The binder covered a mostly helical face of the target, a DUF3368 domain-containing protein from a Candidatus Woesearchaeota archaeon, where nonpolar side chains lay among charged ones. The binder itself was a 79-residue minibinder of three helices. Every structure and outcome described here was computed, and none was measured.

Target sequence: MIVNASPLIIFGKLNRIDILKNLYKKIEITNEVYREVVLKGVEQNLRDALVVKEHIDDKNINIFTLAPKFFDTASRIQLIYNIDIGEAETIALALQLNKKEIIIDEIAAREAAKAFGIKTIGSLRVLLIAYREGLIDKEEINNFINEMENSKYRFSTKVLLEFWDLLGKIKKK

Starting design, the first reference: MTEEELEEKYEKLIEKQKELQELAKQKAPISYEYYMLMDLRGPNSEDEKKWKKKIQPLTKKNYKVFKKMDKINKLLANN

Co-folded model of the target and the binder:
């Protein structure tokens, strides 16, 4: 499973990369995501960077460098869809590895991925799946939502109400 | 074709993809909330199926244009 920076950061901040491992077994990231999340985060002394680094050292997260052809692919995606290069490289890696699905939160990047027939999963959807599989409880989900809203995430009332409604309908394993 | 002619053709293909993206937005307008709700409900929702059906011809055209751009880049790299 290819994971973009934002989902990786939030699961790292809460020390729950194990959820991604249990659901998807192997996690793939670009070298750009590694540089942004791990190298830059270690420089800033961030706990999530150390958590992610441990999972890389344990080989739960694999770092991939794009082939030259797919760097060009990423540049074209960035230009056409007006997204950041890290998001464009995540989509290009999905094309390189022939992945049909990625974990990504940014709306413009989801739109770009879908234009190439790549399915997208957001962090909120991952939490619903994790709850169904018995990997997380409602209290910890509330901690995730609070942490996401303390960062870059901005959820509308309608989205959060739908999330809590769907969560309430799930019979936990 | 000259390098300049290939570059000009490439730029026209970029404009074509921008037009296809804008046409998809007009044909099946989607808000932030709609994208988020489709994600939460999963890949088999009726809303996702209906949306895919509306834009599928444009997605196919977009992929063809992207392939043509790949071909032009190959030619530019060999020059």

For the A24M and T59I design, the predicted strength of binding grew. In helix 1, A24 had made no steady contact, whereas M24 reached the target's A115. In helix 3, I59 met that same alanine, as T59 had. More nonpolar cover over A115 may have outweighed the loss of a salt bridge between binder D70 and target R76, though neither edit could be credited alone. This design became the reference.

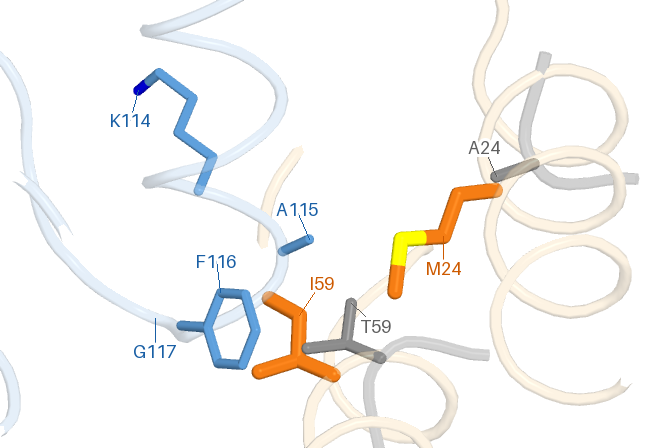
T59I and A24M beside target K114, A115, F116 and G117, with old side chains in gray, new ones in orange and target residues in blue. These views use one predicted model apiece and draw its polar contacts as dashes; a bond that most other predictions lack is treated as absent in the text.

L37K with I59K appeared, in the prediction, to impair binding severely. L37 in helix 2 had lain against the target's K158 and E162, and I59 against A115. With both lysines present, the binder could not be placed reliably, so no new contacts could be read. Charge probably suited one or both of these packing sites poorly. The reference was unchanged.

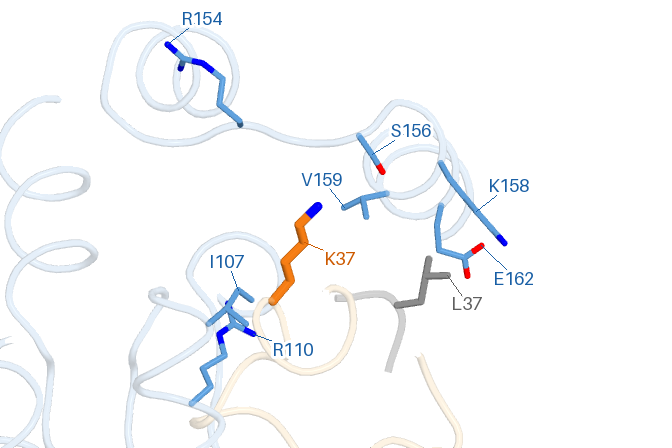
L37K, with the variant laid onto the earlier pose, near target K158, V159 and E162.

With Y35E, modelled binding improved. The helix 2 tyrosine had rested on the target's E111 and K114. The glutamate lay against I107 and R110 and formed salt bridges with R110 and K114, which suggested that this basic patch preferred a charge partner to an aromatic ring. The edit was carried forward.

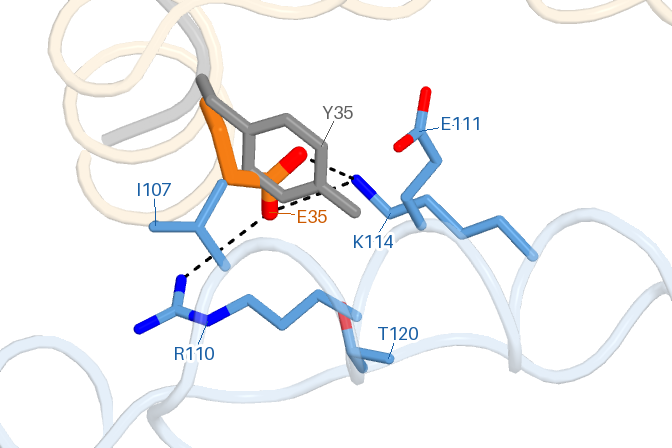
Y35E among target I107, R110, E111 and K114.

Swapping in G42E left a weaker predicted binder. G42, in the loop after helix 2, had only grazed the target's R125, and the glutamate found no lasting partner. The contacts did not explain the decline, although the loop may have needed glycine's backbone freedom. The edit was dropped.

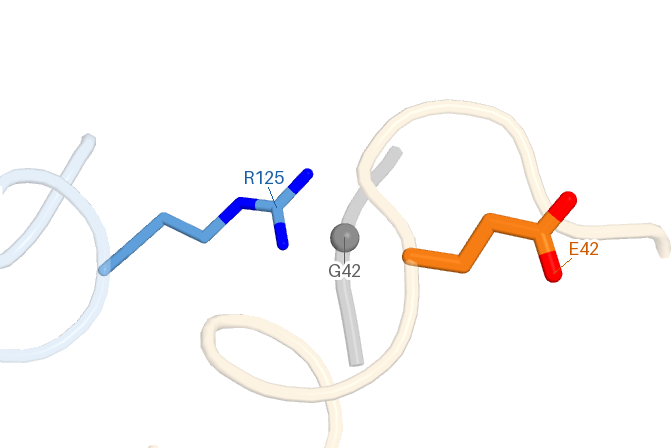
G42E near target R125.

Introducing D39M and P43Y brought a decline in computed binding. D39 in helix 2 had formed a salt bridge with the target's R110 and a hydrogen bond to the G122 backbone. M39 instead met I10, D105 and L124, with backbone hydrogen bonds along S123 to R125. In the loop, proline had skimmed R125, while Y43 lay on K119 and T120 and bonded to their backbone. The pose shifted, however, and binder M24 left target A115, so the new contacts seemed not to repay those given up. Neither edit was kept.

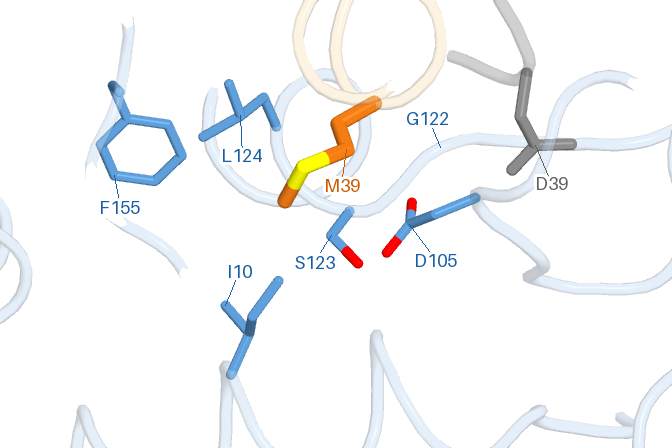
D39M, with the old binder laid onto the new pose, near target I10, D105, G122 and L124.

For the Q21F and E35Q design, expected binding strength rose. Q21 in helix 1 had touched the target's I80 and Y81 and bonded to the I80 backbone, whereas F21 lay against Y81 and E111. Q35 gave up the salt bridges to R110 and K114, stayed on I107 and hydrogen-bonded to E111. Ring packing on Y81 and a neutral amide amid mixed charges were both plausible gains, but could not be separated. This became the reference.

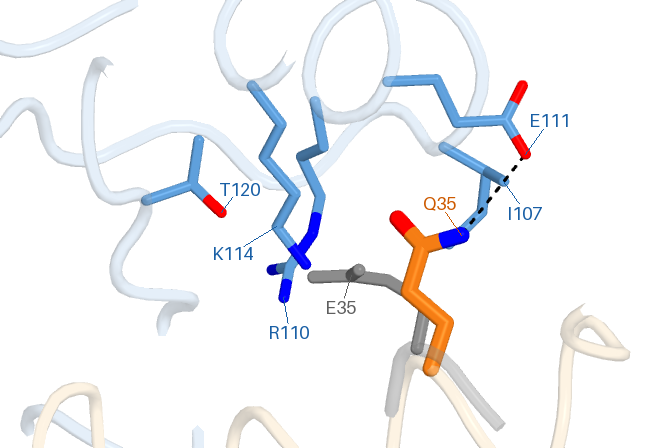
E35Q among target I107, R110, E111 and K114.

L40Q with P43N appeared to weaken modelled binding sharply. L40, at the end of helix 2, had nestled against the target's L124, E162 and F163, its backbone bonded to R125. Q40 merely brushed R125, and N43 lost proline's contact with K119. The pose moved, and binder Y32 and E33 lost contacts too. A polar amide was probably a poor filling for that largely nonpolar site, though the loop edit may have contributed. Both were discarded.

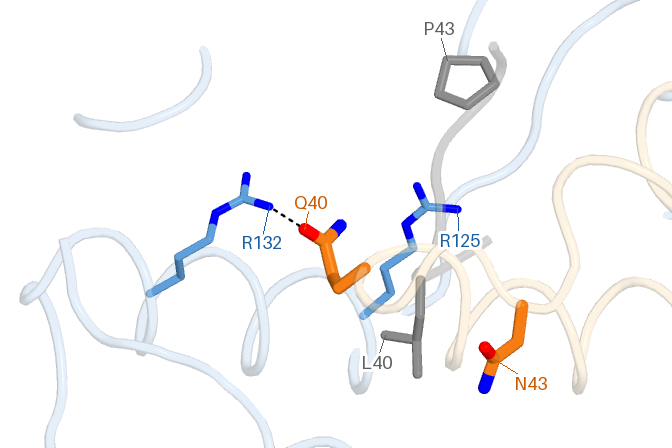
L40Q and P43N, with the old binder laid onto the new pose, near target R125 and R132.

With Q17S, predicted binding improved. Serine in helix 1 touched the target's I80, as glutamine had, so the local contact explained little. Elsewhere, binder I59 gained target F116, and binder F66 traded L95 for I77. The shorter side chain may have let the helices settle more closely. This design took over as the reference.

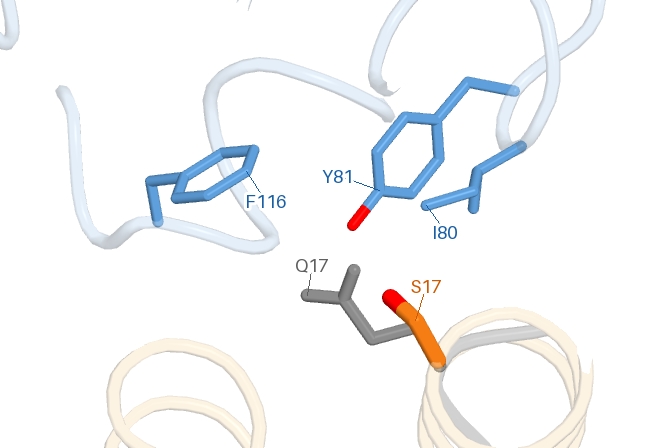
Q17S beside target I80, Y81 and F116.

Swapping in S17N and D70I left a much weaker binder in the model. N17 still touched the target's I80, but nearby binder I14 lost it. In the reference, D70 in helix 3 had formed salt bridges with the target's K69 and R76, while I70 only leaned on R76. Lost charge pairing was a likely cause, although added bulk at 17 could not be excluded. The reference stood.

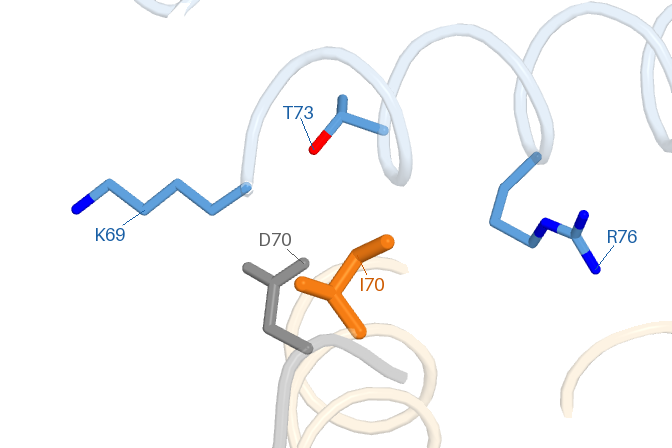
D70I near target K69, T73 and R76.

Introducing F66L produced a steep decline in predicted binding. The helix 3 phenylalanine had spanned the target's T73, R76, I77, I80 and F116. Leucine kept only F116, and binder Y10 lost its hydrogen bond to target R76. Being nonpolar was evidently not enough, and the site seemed to need the ring's breadth. F66 was retained.

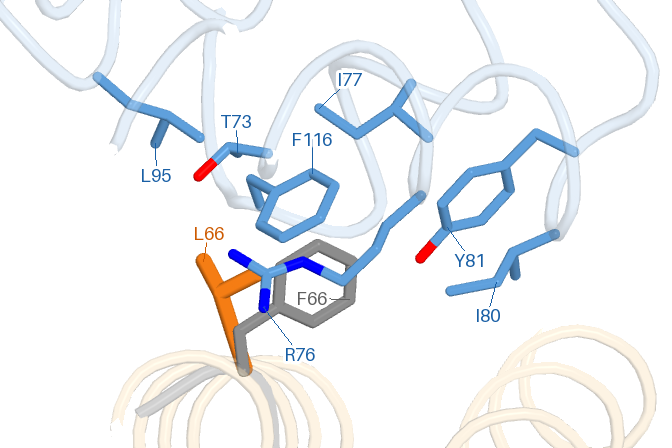
F66L among target T73, R76, I77, I80 and F116.

For the E33I design, the computed strength of binding persisted. E33 in helix 2 had hydrogen-bonded to the target's S156 and lain along K158. Isoleucine kept just the K158 contact, which suggested that the hydrogen bond added little. The edit was not adopted.

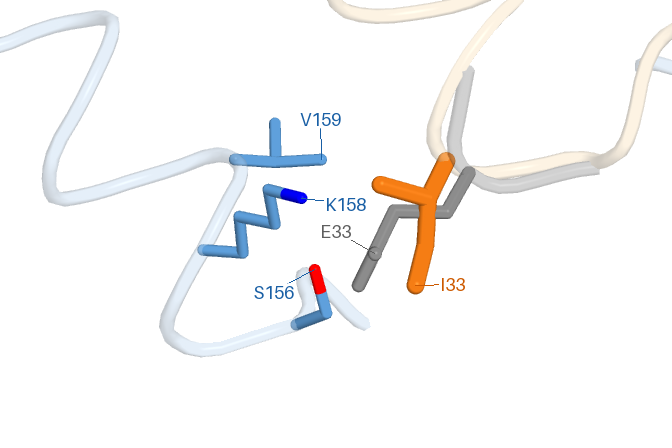
E33I beside target S156, K158 and V159.

L37I with W51Y appeared to improve predicted binding. I37 met the target's K158, V159 and E162, as leucine had, and Y51 in helix 3 replaced tryptophan against K114. The changes lay nearby: binder D39 gained a salt bridge to K114 and exchanged its bond to G122 for one to T120, while binder Q35 let go of E111. The smaller ring may have freed K114, but neither edit was tested alone. The pair entered the reference.

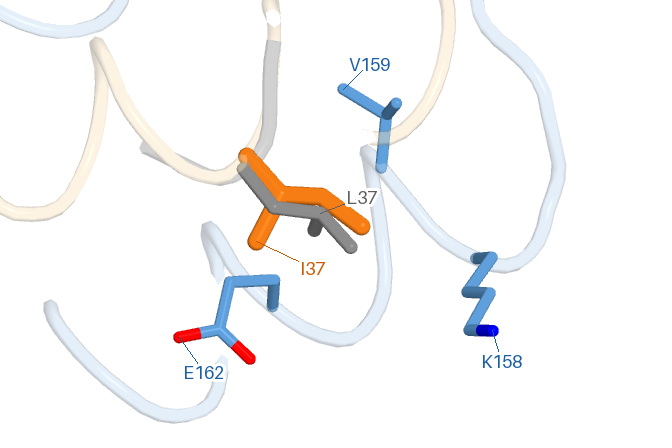
L37I against target K158, V159 and E162.

With D39N and Y63L, modelled binding held steady. N39 lost the salt bridges to the target's R110 and K114, but hydrogen-bonded to R110 and to the backbone of T120 and G122. In helix 3, L63 stayed on target F116 without tyrosine's L95 contact or its bond to the F116 backbone. Hydrogen bonding at 39 could apparently stand in for charge, at least in this pairing. The reference remained as it was.

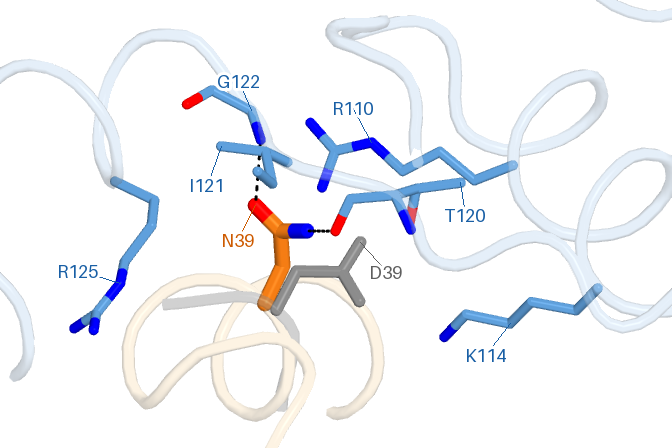
D39N among target R110, K114, T120 and G122.

Swapping in I37D and F66R left a far weaker predicted binder. D37 lost the target's V159 and scarcely reached K158 and E162. R66 touched L95 and F116 but abandoned T73, R76, I77 and I80. Both edits put charge where nonpolar side chains had fitted, and either could have driven the loss. Neither was kept.

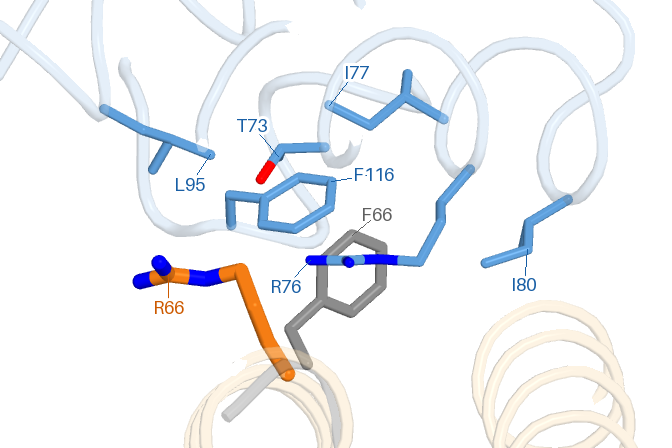
F66R among target R76, I77, I80, L95 and F116.

Introducing K18E and K52I gave no real shift in computed binding. Residue 18 in helix 1 lay on the target's I80 with either charge, presumably through the carbons of its side chain. K52 in helix 3 had only skirted target G117, and I52 held no contact. The reference stayed.

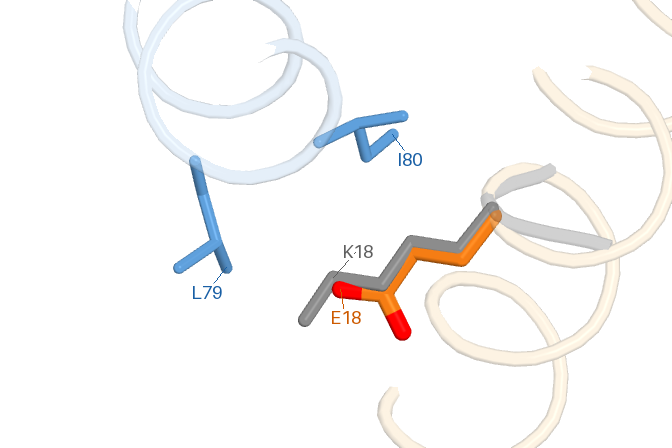
K18E beside target L79 and I80.

For the E48R design, expected binding strength was about the same. E48 in helix 3 had formed a salt bridge with the target's K114, while arginine just grazed K119. Binder Q35 picked up a hydrogen bond to K114, perhaps in compensation. The edit was set aside.

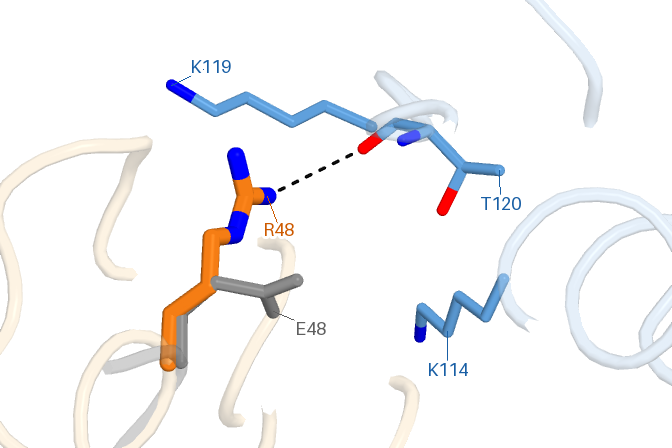
E48R near target K114, K119 and T120.

M69L with N73R appeared to have little effect on predicted binding. Late in helix 3, L69 reproduced methionine's packing and backbone hydrogen bond with the target's R76. R73 replaced asparagine's hydrogen bond to target D72 with a salt bridge, while binder D39 lost its bond to T120. Neither edit was carried forward.

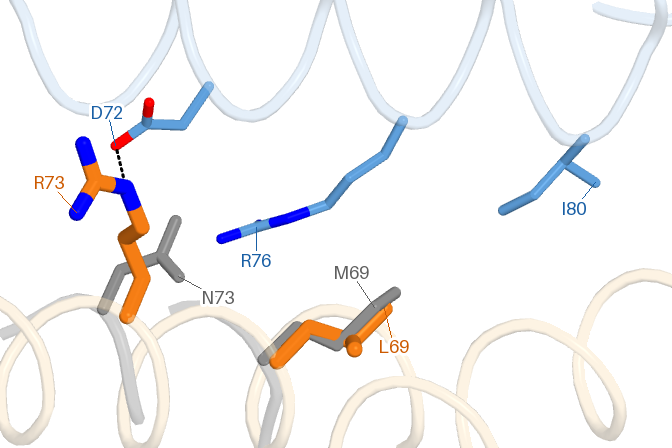
N73R and M69L near target D72, R76 and I80.

With N73R alone, modelled binding held steady. Here the arginine gave up the bond to the target's D72 and sat near the like-charged R76. Similar outcomes with and without a salt bridge suggested that this edge of the interface mattered little. The reference was unchanged.

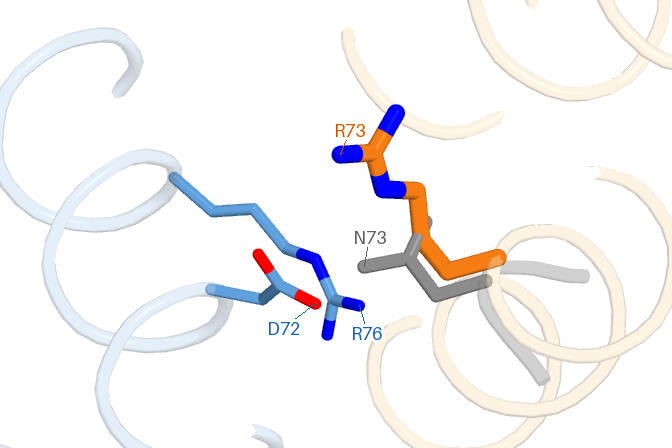
N73R near target D72 and R76.

The best design overall was the one reached with L37I and W51Y. It differed from the start by Q17S, Q21F, A24M, Y35Q, L37I, W51Y and T59I, and it was predicted to bind far better, with a confidently modelled interface.

Final design: MTEEELEEKYEKLIEKSKELFELMKQKAPISYEYQMIMDLRGPNSEDEKKYKKKIQPLIKKNYKVFKKMDKINKLLANN

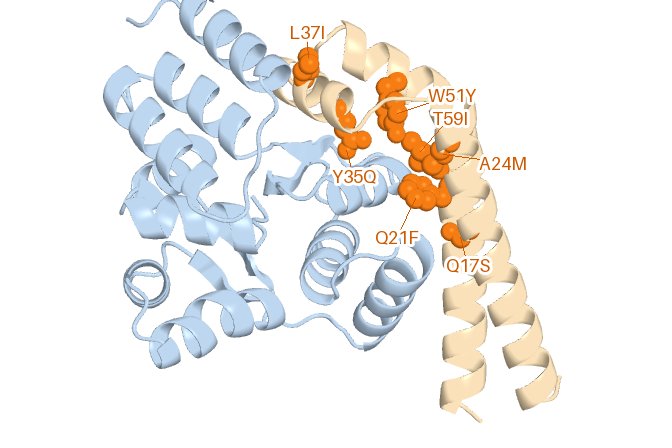
The whole final complex, with the target in pale blue, the binder in pale orange and side chains that differ from the start as orange spheres.

The predictions favored a binder with a broad aromatic ring at 66, across the target's T73, R76, I77, I80 and F116, the clearest requirement shown by a single edit. Paired edits pointed to aliphatic side chains at 40, against target L124 and F163, and at 37, against V159. They also favored nonpolar residues at 24 and 59 over target A115, and phenylalanine at 21 against Y81. Serine was preferred at 17 and glycine at 42.

Around the target's R110, E111 and K114, the models favored glutamate or glutamine at binder 35 and aspartate or asparagine at 39, with tyrosine at 51. An acid at 70, facing target K69 and R76, looked worth keeping, whereas binder positions 18, 33, 48, 52, 63, 69 and 73 tolerated the changes tried. The predictions argued against leucine at 66, charge at 37, 59 or 66, a polar residue at 40, and nonpolar replacements for the acids at 39 and 70.